# Reading a minibinder's interface with a bacterial protease, mutant by mutant

The starting design is a 67-residue minibinder that lays two helices and their connecting loop against a bacterial ATP-dependent Zn protease. The target sequence may represent just one domain of that enzyme.

Target sequence: MESAPRLKAEIWVKGLIRRCEVEGVTAMVVRRGDATSGTVLVKVNTLDGKARVYSPTRDGDGALIWMSAGEARPEAEADAYIEKQRKFDPDLWVVEIEDRAGRHFLLEPVN

Starting binder: MSNAERVAQLARELAEDIELLEEMIRQGPGGEYSDAEMQMLIIIILLTIFEMFVHYRRAVRDRRRNQ

The site consists of a target loop bearing Leu7 and Lys8 and a helical face running from Ile11 to Val22. The binder's first helix forms salt bridges with target Lys14, Arg18 and Glu21. Its loop meets target Lys8, and its second helix sets mostly nonpolar side chains along the site.

Nothing here is measured in a lab: both the structures and the effects on binding are computational predictions. Each mutant is built on the running best, initially the starting design, and compared with it.

## The two helices

What does R6Y+E37F do? Binder Arg6 forms a salt bridge with target Glu21 but sits near the like charge of Arg18. Binder Glu37 rests against target Leu7, Lys8 and Ile11, pairing with the charge of Lys8 and hydrogen bonding to its backbone.

Result: Predicted affinity falls sharply, and the binder cannot be placed with confidence. Losing polar anchors is a plausible cause, though this pair cannot separate the two mutations' effects.

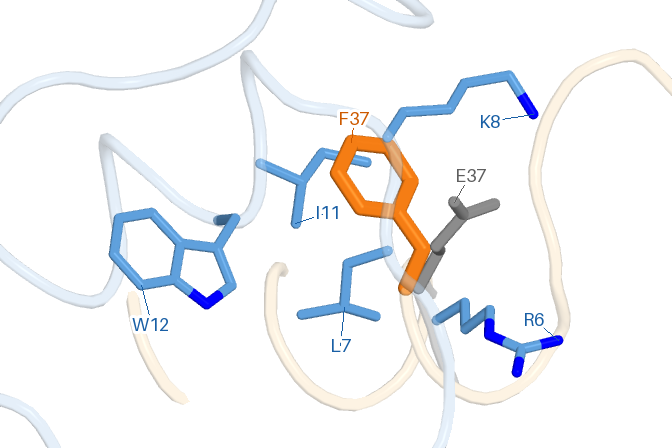
E37F laid onto the earlier design's pose, with the old side chain gray, the new one orange, and target residues including Leu7, Lys8 and Ile11 blue. Here and below, any dashes link polar atoms that lie close in one sampled model; a bond that most other predictions lack is treated as absent in the text.

How does I44Q fare? Ile44, on the binder's second helix, lies against target Lys14, Gly15 and Arg18.

Result: The mutant ranks far worse, with no reliable bound arrangement. Glycine and the hydrocarbon stems of its neighbours probably form a shallow nonpolar seat that suits an amide poorly.

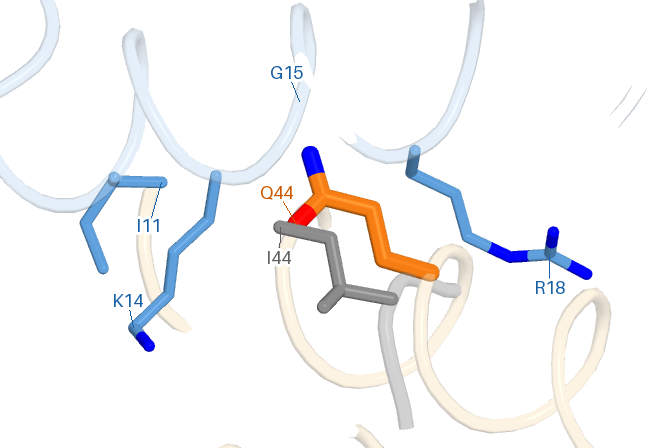
I44Q beside target Ile11, Lys14, Gly15 and Arg18.

What about E16P? Glu16 belongs to the binder's first helix and makes no consistent contact with the target.

Result: Predicted affinity decreases, and the docking becomes uncertain. No lost contact explains this, but the mutation may unsettle the first helix, since proline cannot donate a backbone hydrogen bond.

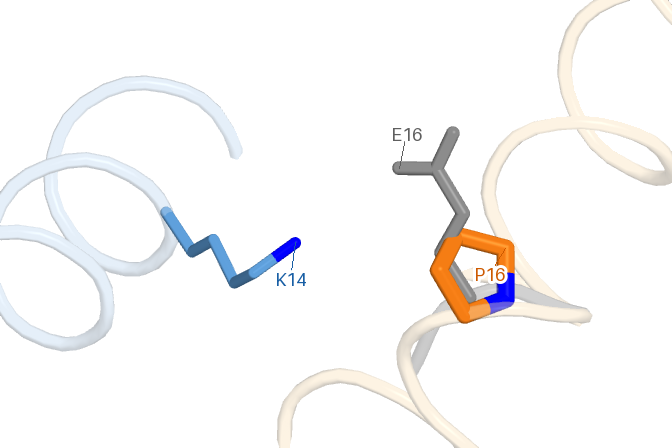
E16P laid onto the earlier design's pose, with target Lys14.

What happens with E37A? Alanine trims binder Glu37, the partner of both the backbone and the charge of target Lys8, to a methyl group.

Result: There is a large fall in predicted affinity, and no convincing complex emerges. Changing position 37 alone is enough to do this, likely because its carboxylate anchors the binder to the target loop.

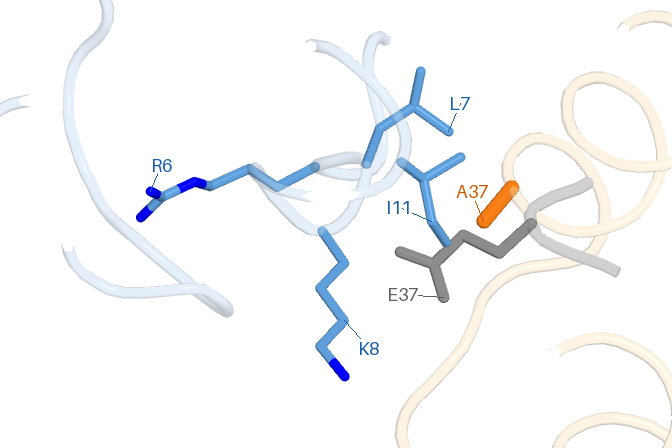
E37A with target Arg6, Leu7, Lys8 and Ile11.

Where does I44D land? It puts a negative charge where binder Ile44 meets target Gly15 and the positively charged Lys14 and Arg18.

Result: It ranks far worse and has no dependable pose. Despite the nearby charges, this spot appears to need nonpolar contact, and stripping water from an aspartate is costly.

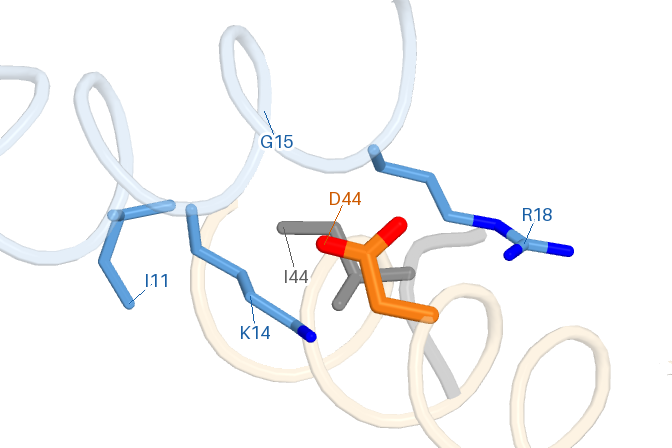
I44D with target Ile11, Lys14, Gly15 and Arg18.

How does E37L compare? Leucine has roughly the bulk of binder Glu37, which touches target Leu7 and Ile11 as well as Lys8.

Result: Predicted affinity decreases steeply, leaving the binder's position unresolved. Bulk apparently cannot replace the hydrogen bond to the target backbone.

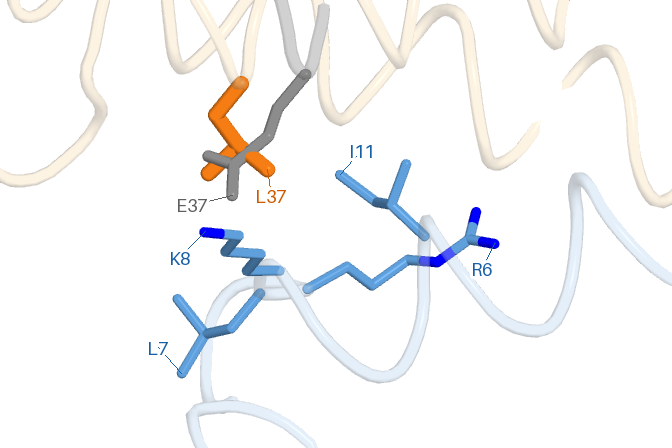
E37L near target Arg6, Leu7, Lys8 and Ile11.

## The connecting loop and its flanking helices

What comes of E32D+L47F? Glu32, in the binder's loop, hydrogen bonds to target Lys8 through its own backbone. Binder Leu47 leans on target Arg18 and Val22.

Result: The ranking is about the same, and neither mutation is kept. Asp32 preserves the backbone bond, while Phe47 touches Val22 but no longer Arg18. Both changes seem tolerated, although opposing effects could be cancelling.

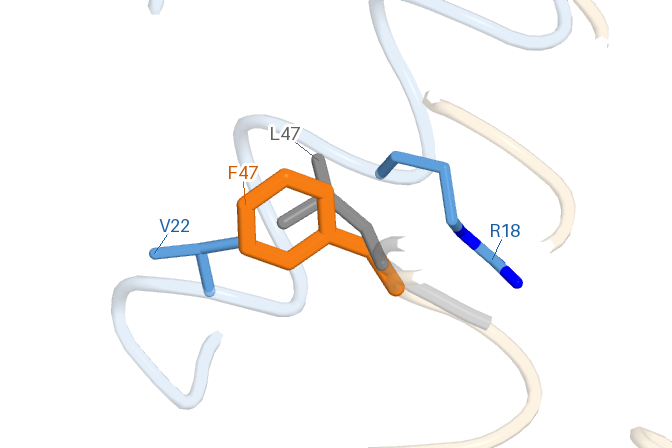
L47F next to target Arg18 and Val22.

What is the effect of E37I? A branched hydrocarbon takes the place of binder Glu37 against target Leu7, Lys8 and Ile11.

Result: This mutant ranks far worse, without a trustworthy placement. Alanine, leucine and isoleucine differ in shape, but none has a side chain that accepts a hydrogen bond, suggesting that the missing ingredient is polar chemistry.

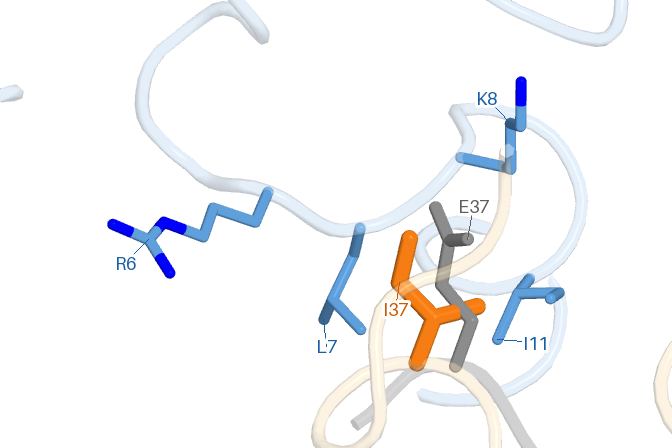
E37I alongside target Arg6, Leu7, Lys8 and Ile11.

How does the loop respond to Y33V? Binder Tyr33 sits against target Lys8 and Ile11.

Result: Predicted affinity falls a long way, and the bound geometry is unclear. Valine is probably too short to cover the surface that the aromatic ring reaches.

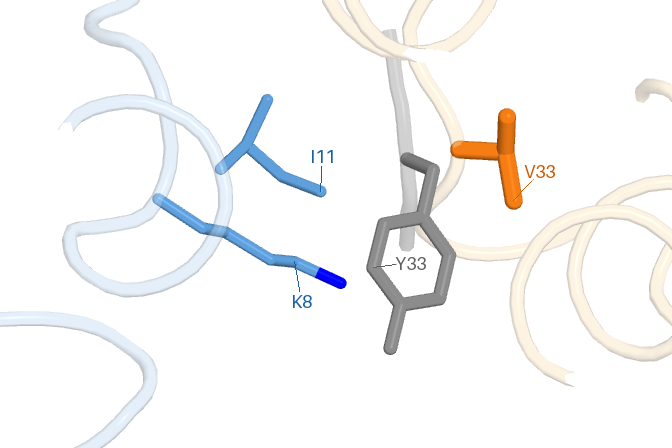
Y33V with target Lys8 and Ile11.

What does E16W+L20T change? On the binder's first helix, Glu16 has no regular target partner, and Leu20 only grazes target Ile11.

Result: The pair ranks worse and yields no clear pose. The contacts offer little explanation. Both replacements favor helices less than the original residues do, which may matter, but neither can be singled out.

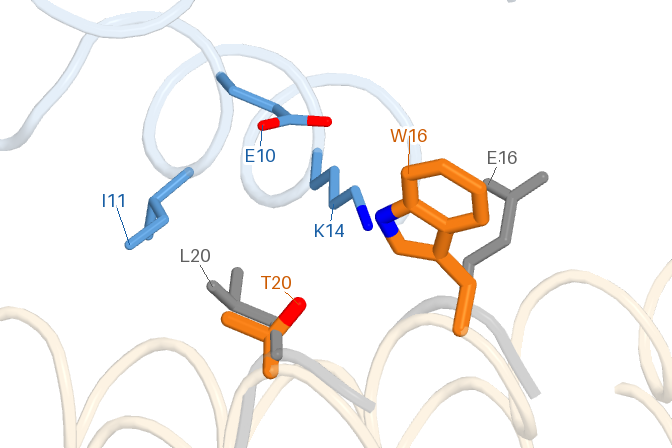
E16W+L20T with target Glu10, Ile11 and Lys14.

And I44W? The largest aromatic side chain replaces binder Ile44 over target Lys14, Gly15 and Arg18.

Result: Predicted affinity decreases, though less than with glutamine or aspartate, and the placement is again uncertain. Tryptophan may supply suitable nonpolar character in too large a shape.

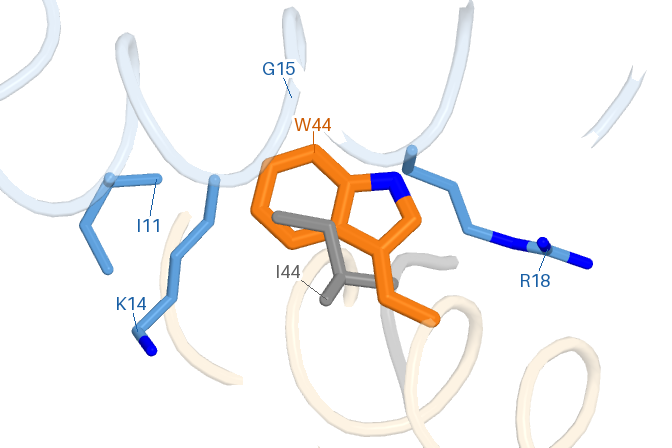
I44W beside target Ile11, Lys14, Gly15 and Arg18.

What follows from E32L? This removes the charge of binder Glu32, whose backbone bonds to target Lys8.

Result: Predicted affinity is essentially unchanged, so the starting design remains the running best. Leu32 makes the same hydrogen bond, as one might expect of a contact that uses only the binder's main chain.

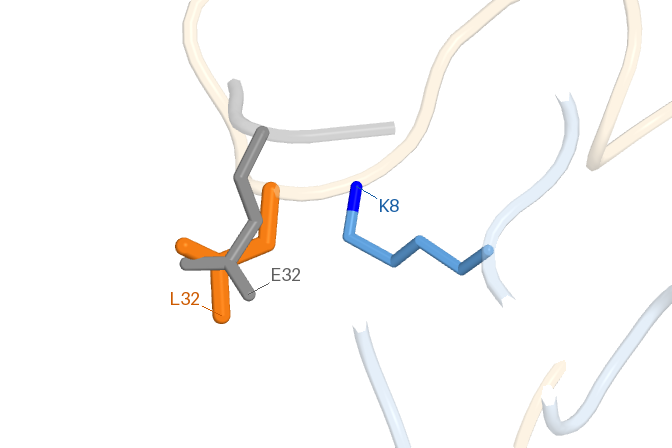
E32L with target Lys8.

## On and around the target helix

How does M52I rank? Met52 lies on the binder's second helix, with no lasting contact to the target.

Result: It ranks better, and M52I is carried forward in the new running best. Ile52 has no consistent target partner either, so the contacts do not explain the gain. An effect within the binder itself is possible.

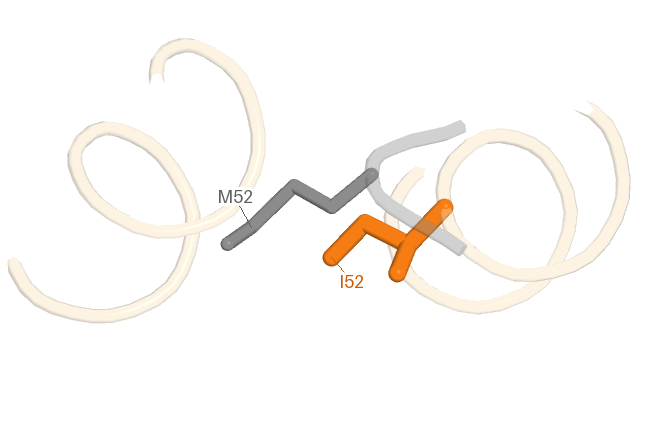
M52I, with no target residue close enough to be drawn.

What does L47M do on this background? Flexible methionine replaces binder Leu47 against target Arg18 and Val22.

Result: Predicted affinity holds about level, and Leu47 stays. Met47 retains both partners and also reaches target Arg19. The position seems to accept several nonpolar shapes, and an extra contact need not improve a design.

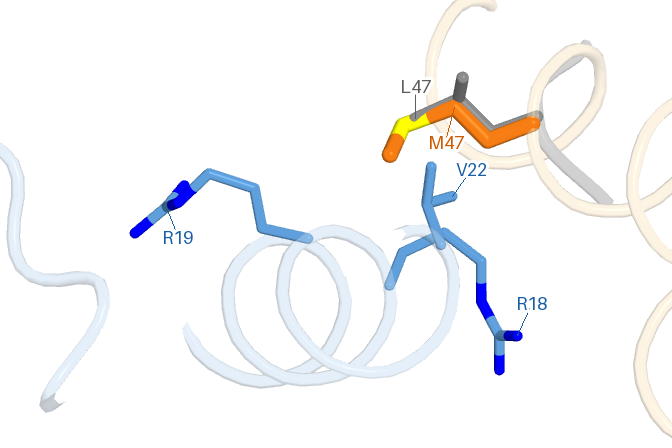
L47M near target Arg18, Arg19 and Val22.

What about D17Y? Asp17, on the binder's first helix, forms a salt bridge with target Lys14.

Result: Predicted affinity falls heavily, and the binder has no well-defined position. The lost charge pair is a likely reason, though the bulk of tyrosine could contribute.

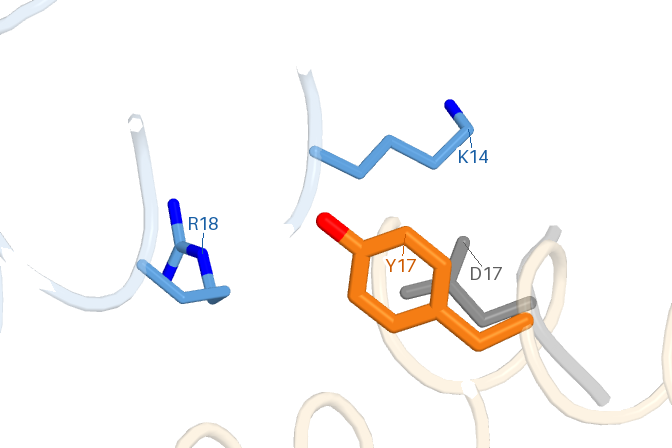
D17Y with target Lys14 and Arg18.

## Around target Lys8 and Ile11

How does E32Y+I44Q perform? In the running best, binder Glu32 touches target Lys8 as well as making its backbone bond, and binder Ile44 covers target Lys14 and Gly15.

Result: The combination ranks far worse and cannot be docked reliably. I44Q alone has a similarly large effect on the starting design, while other changes at position 32 are tolerated, so glutamine is the likelier cause.

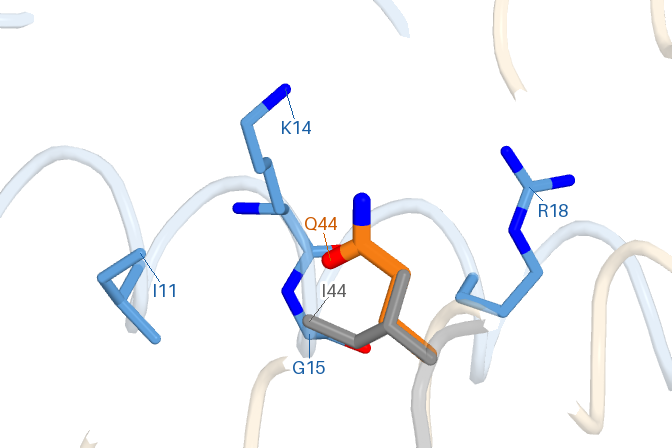
I44Q laid onto the earlier design's pose, with target Ile11, Lys14, Gly15 and Arg18.

What happens with E37D? Aspartate is one carbon shorter than binder Glu37, which now touches target Leu7 and holds Lys8 by both a salt bridge and a hydrogen bond to its backbone.

Result: Predicted affinity rises, and E37D joins M52I in the running best. Asp37 keeps the bond to the Lys8 backbone and nestles against Lys8 and Ile11, without the salt bridge. This suggests that the hydrogen bond is the more important interaction, and that a shorter acid may make it with a closer fit.

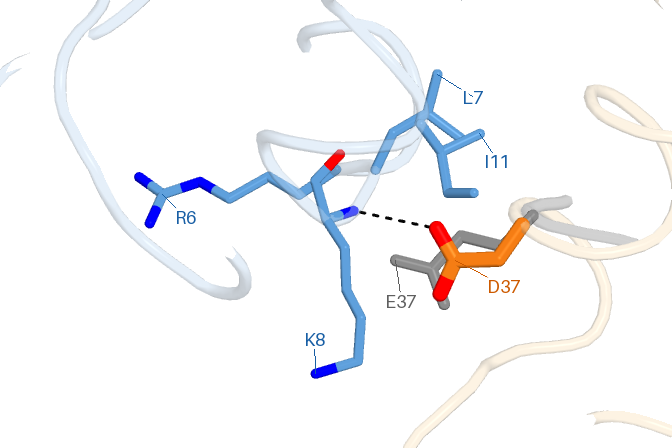
E37D among target Arg6, Leu7, Lys8 and Ile11.

## The patch from target Arg18 to Val22

Where does F50Y+E51L land? Binder Phe50 has no persistent target contact. Binder Glu51 forms a salt bridge with target Arg18, touches Val22 and hydrogen bonds to its backbone, and lies near the like charge of Glu21.

Result: Predicted affinity increases greatly, and both mutations enter the running best. Tyr50 meets target Val22, Leu51 lies against Glu21 and Val22, and binder Tyr33 regains the contact with target Ile11 seen in the starting design. Relief of charge repulsion and better coverage of Val22 may outweigh the lost polar bonds, but neither mutation is tested alone.

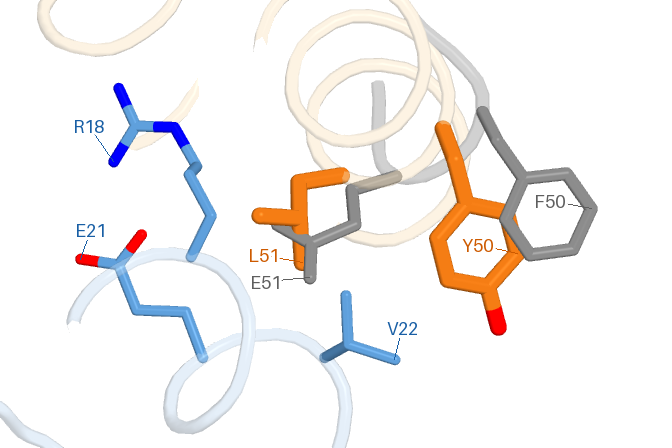
F50Y+E51L with target Arg18, Glu21 and Val22.

What is the effect of T48L? Binder Thr48 hydrogen bonds to target Arg18.

Result: The mutant ranks about the same, so Thr48 stays. Leu48 rests against Arg18 instead, perhaps trading a hydrogen bond for packing of similar worth. Elsewhere, binder Tyr33 loses touch with target Ile11, and binder Glu13 comes near the like charge of target Glu21.

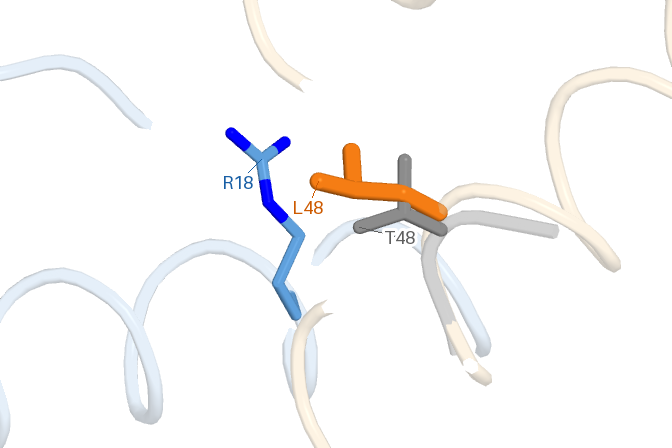
T48L beside target Arg18.

## The whole interface

The best design overall carries E37D+F50Y+E51L+M52I. It ranks far better than the start, and its interface is predicted with confidence.

Final binder: MSNAERVAQLARELAEDIELLEEMIRQGPGGEYSDADMQMLIIIILLTIYLIFVHYRRAVRDRRRNQ

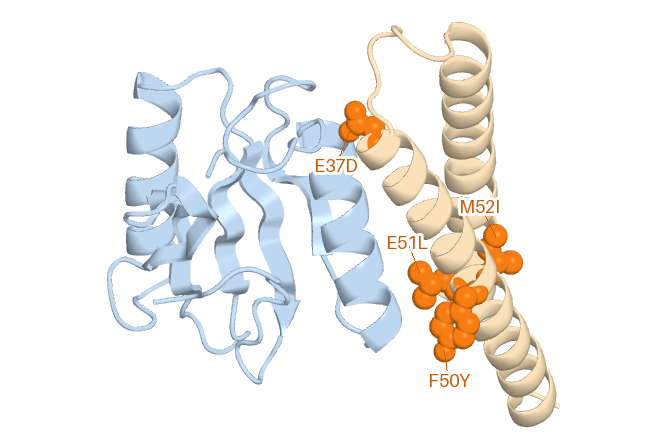
The final complex, with the target pale blue, the binder pale orange, and side chains that differ from the start as orange spheres.

At the target loop, the predictions favor an acid at binder position 37 that can hydrogen bond to the Lys8 backbone, with aspartate ahead of glutamate. Nearby, the large ring of binder Tyr33 is preferred to valine for covering target Lys8 and Ile11. Binder Met40 adds contact with target Leu7 and Ile11, though no mutant tests it.

Along the target helix, they favor a medium-sized nonpolar side chain at binder position 44, over target Gly15, and an acid at position 17, facing target Lys14. Binder Arg6 and Glu13 also pair with target Glu21 and Arg18, respectively, but their individual worth is untested. Around target Val22, the preferred combination is binder Tyr50 with Leu51. Binder Ile52 ranks above methionine without any steady contact, while positions 32, 47 and 48 appear to allow some variety.

The predictions argue against nonpolar residues at binder position 37, polar or oversized ones at 44, shrinking Tyr33, giving up the Asp17 salt bridge, and putting proline at position 16. They also suggest that an opposite charge is not always the best partner for a charged target residue: the same Lys14 that pairs with an acid from one binder helix offers a packing surface to an isoleucine from the other.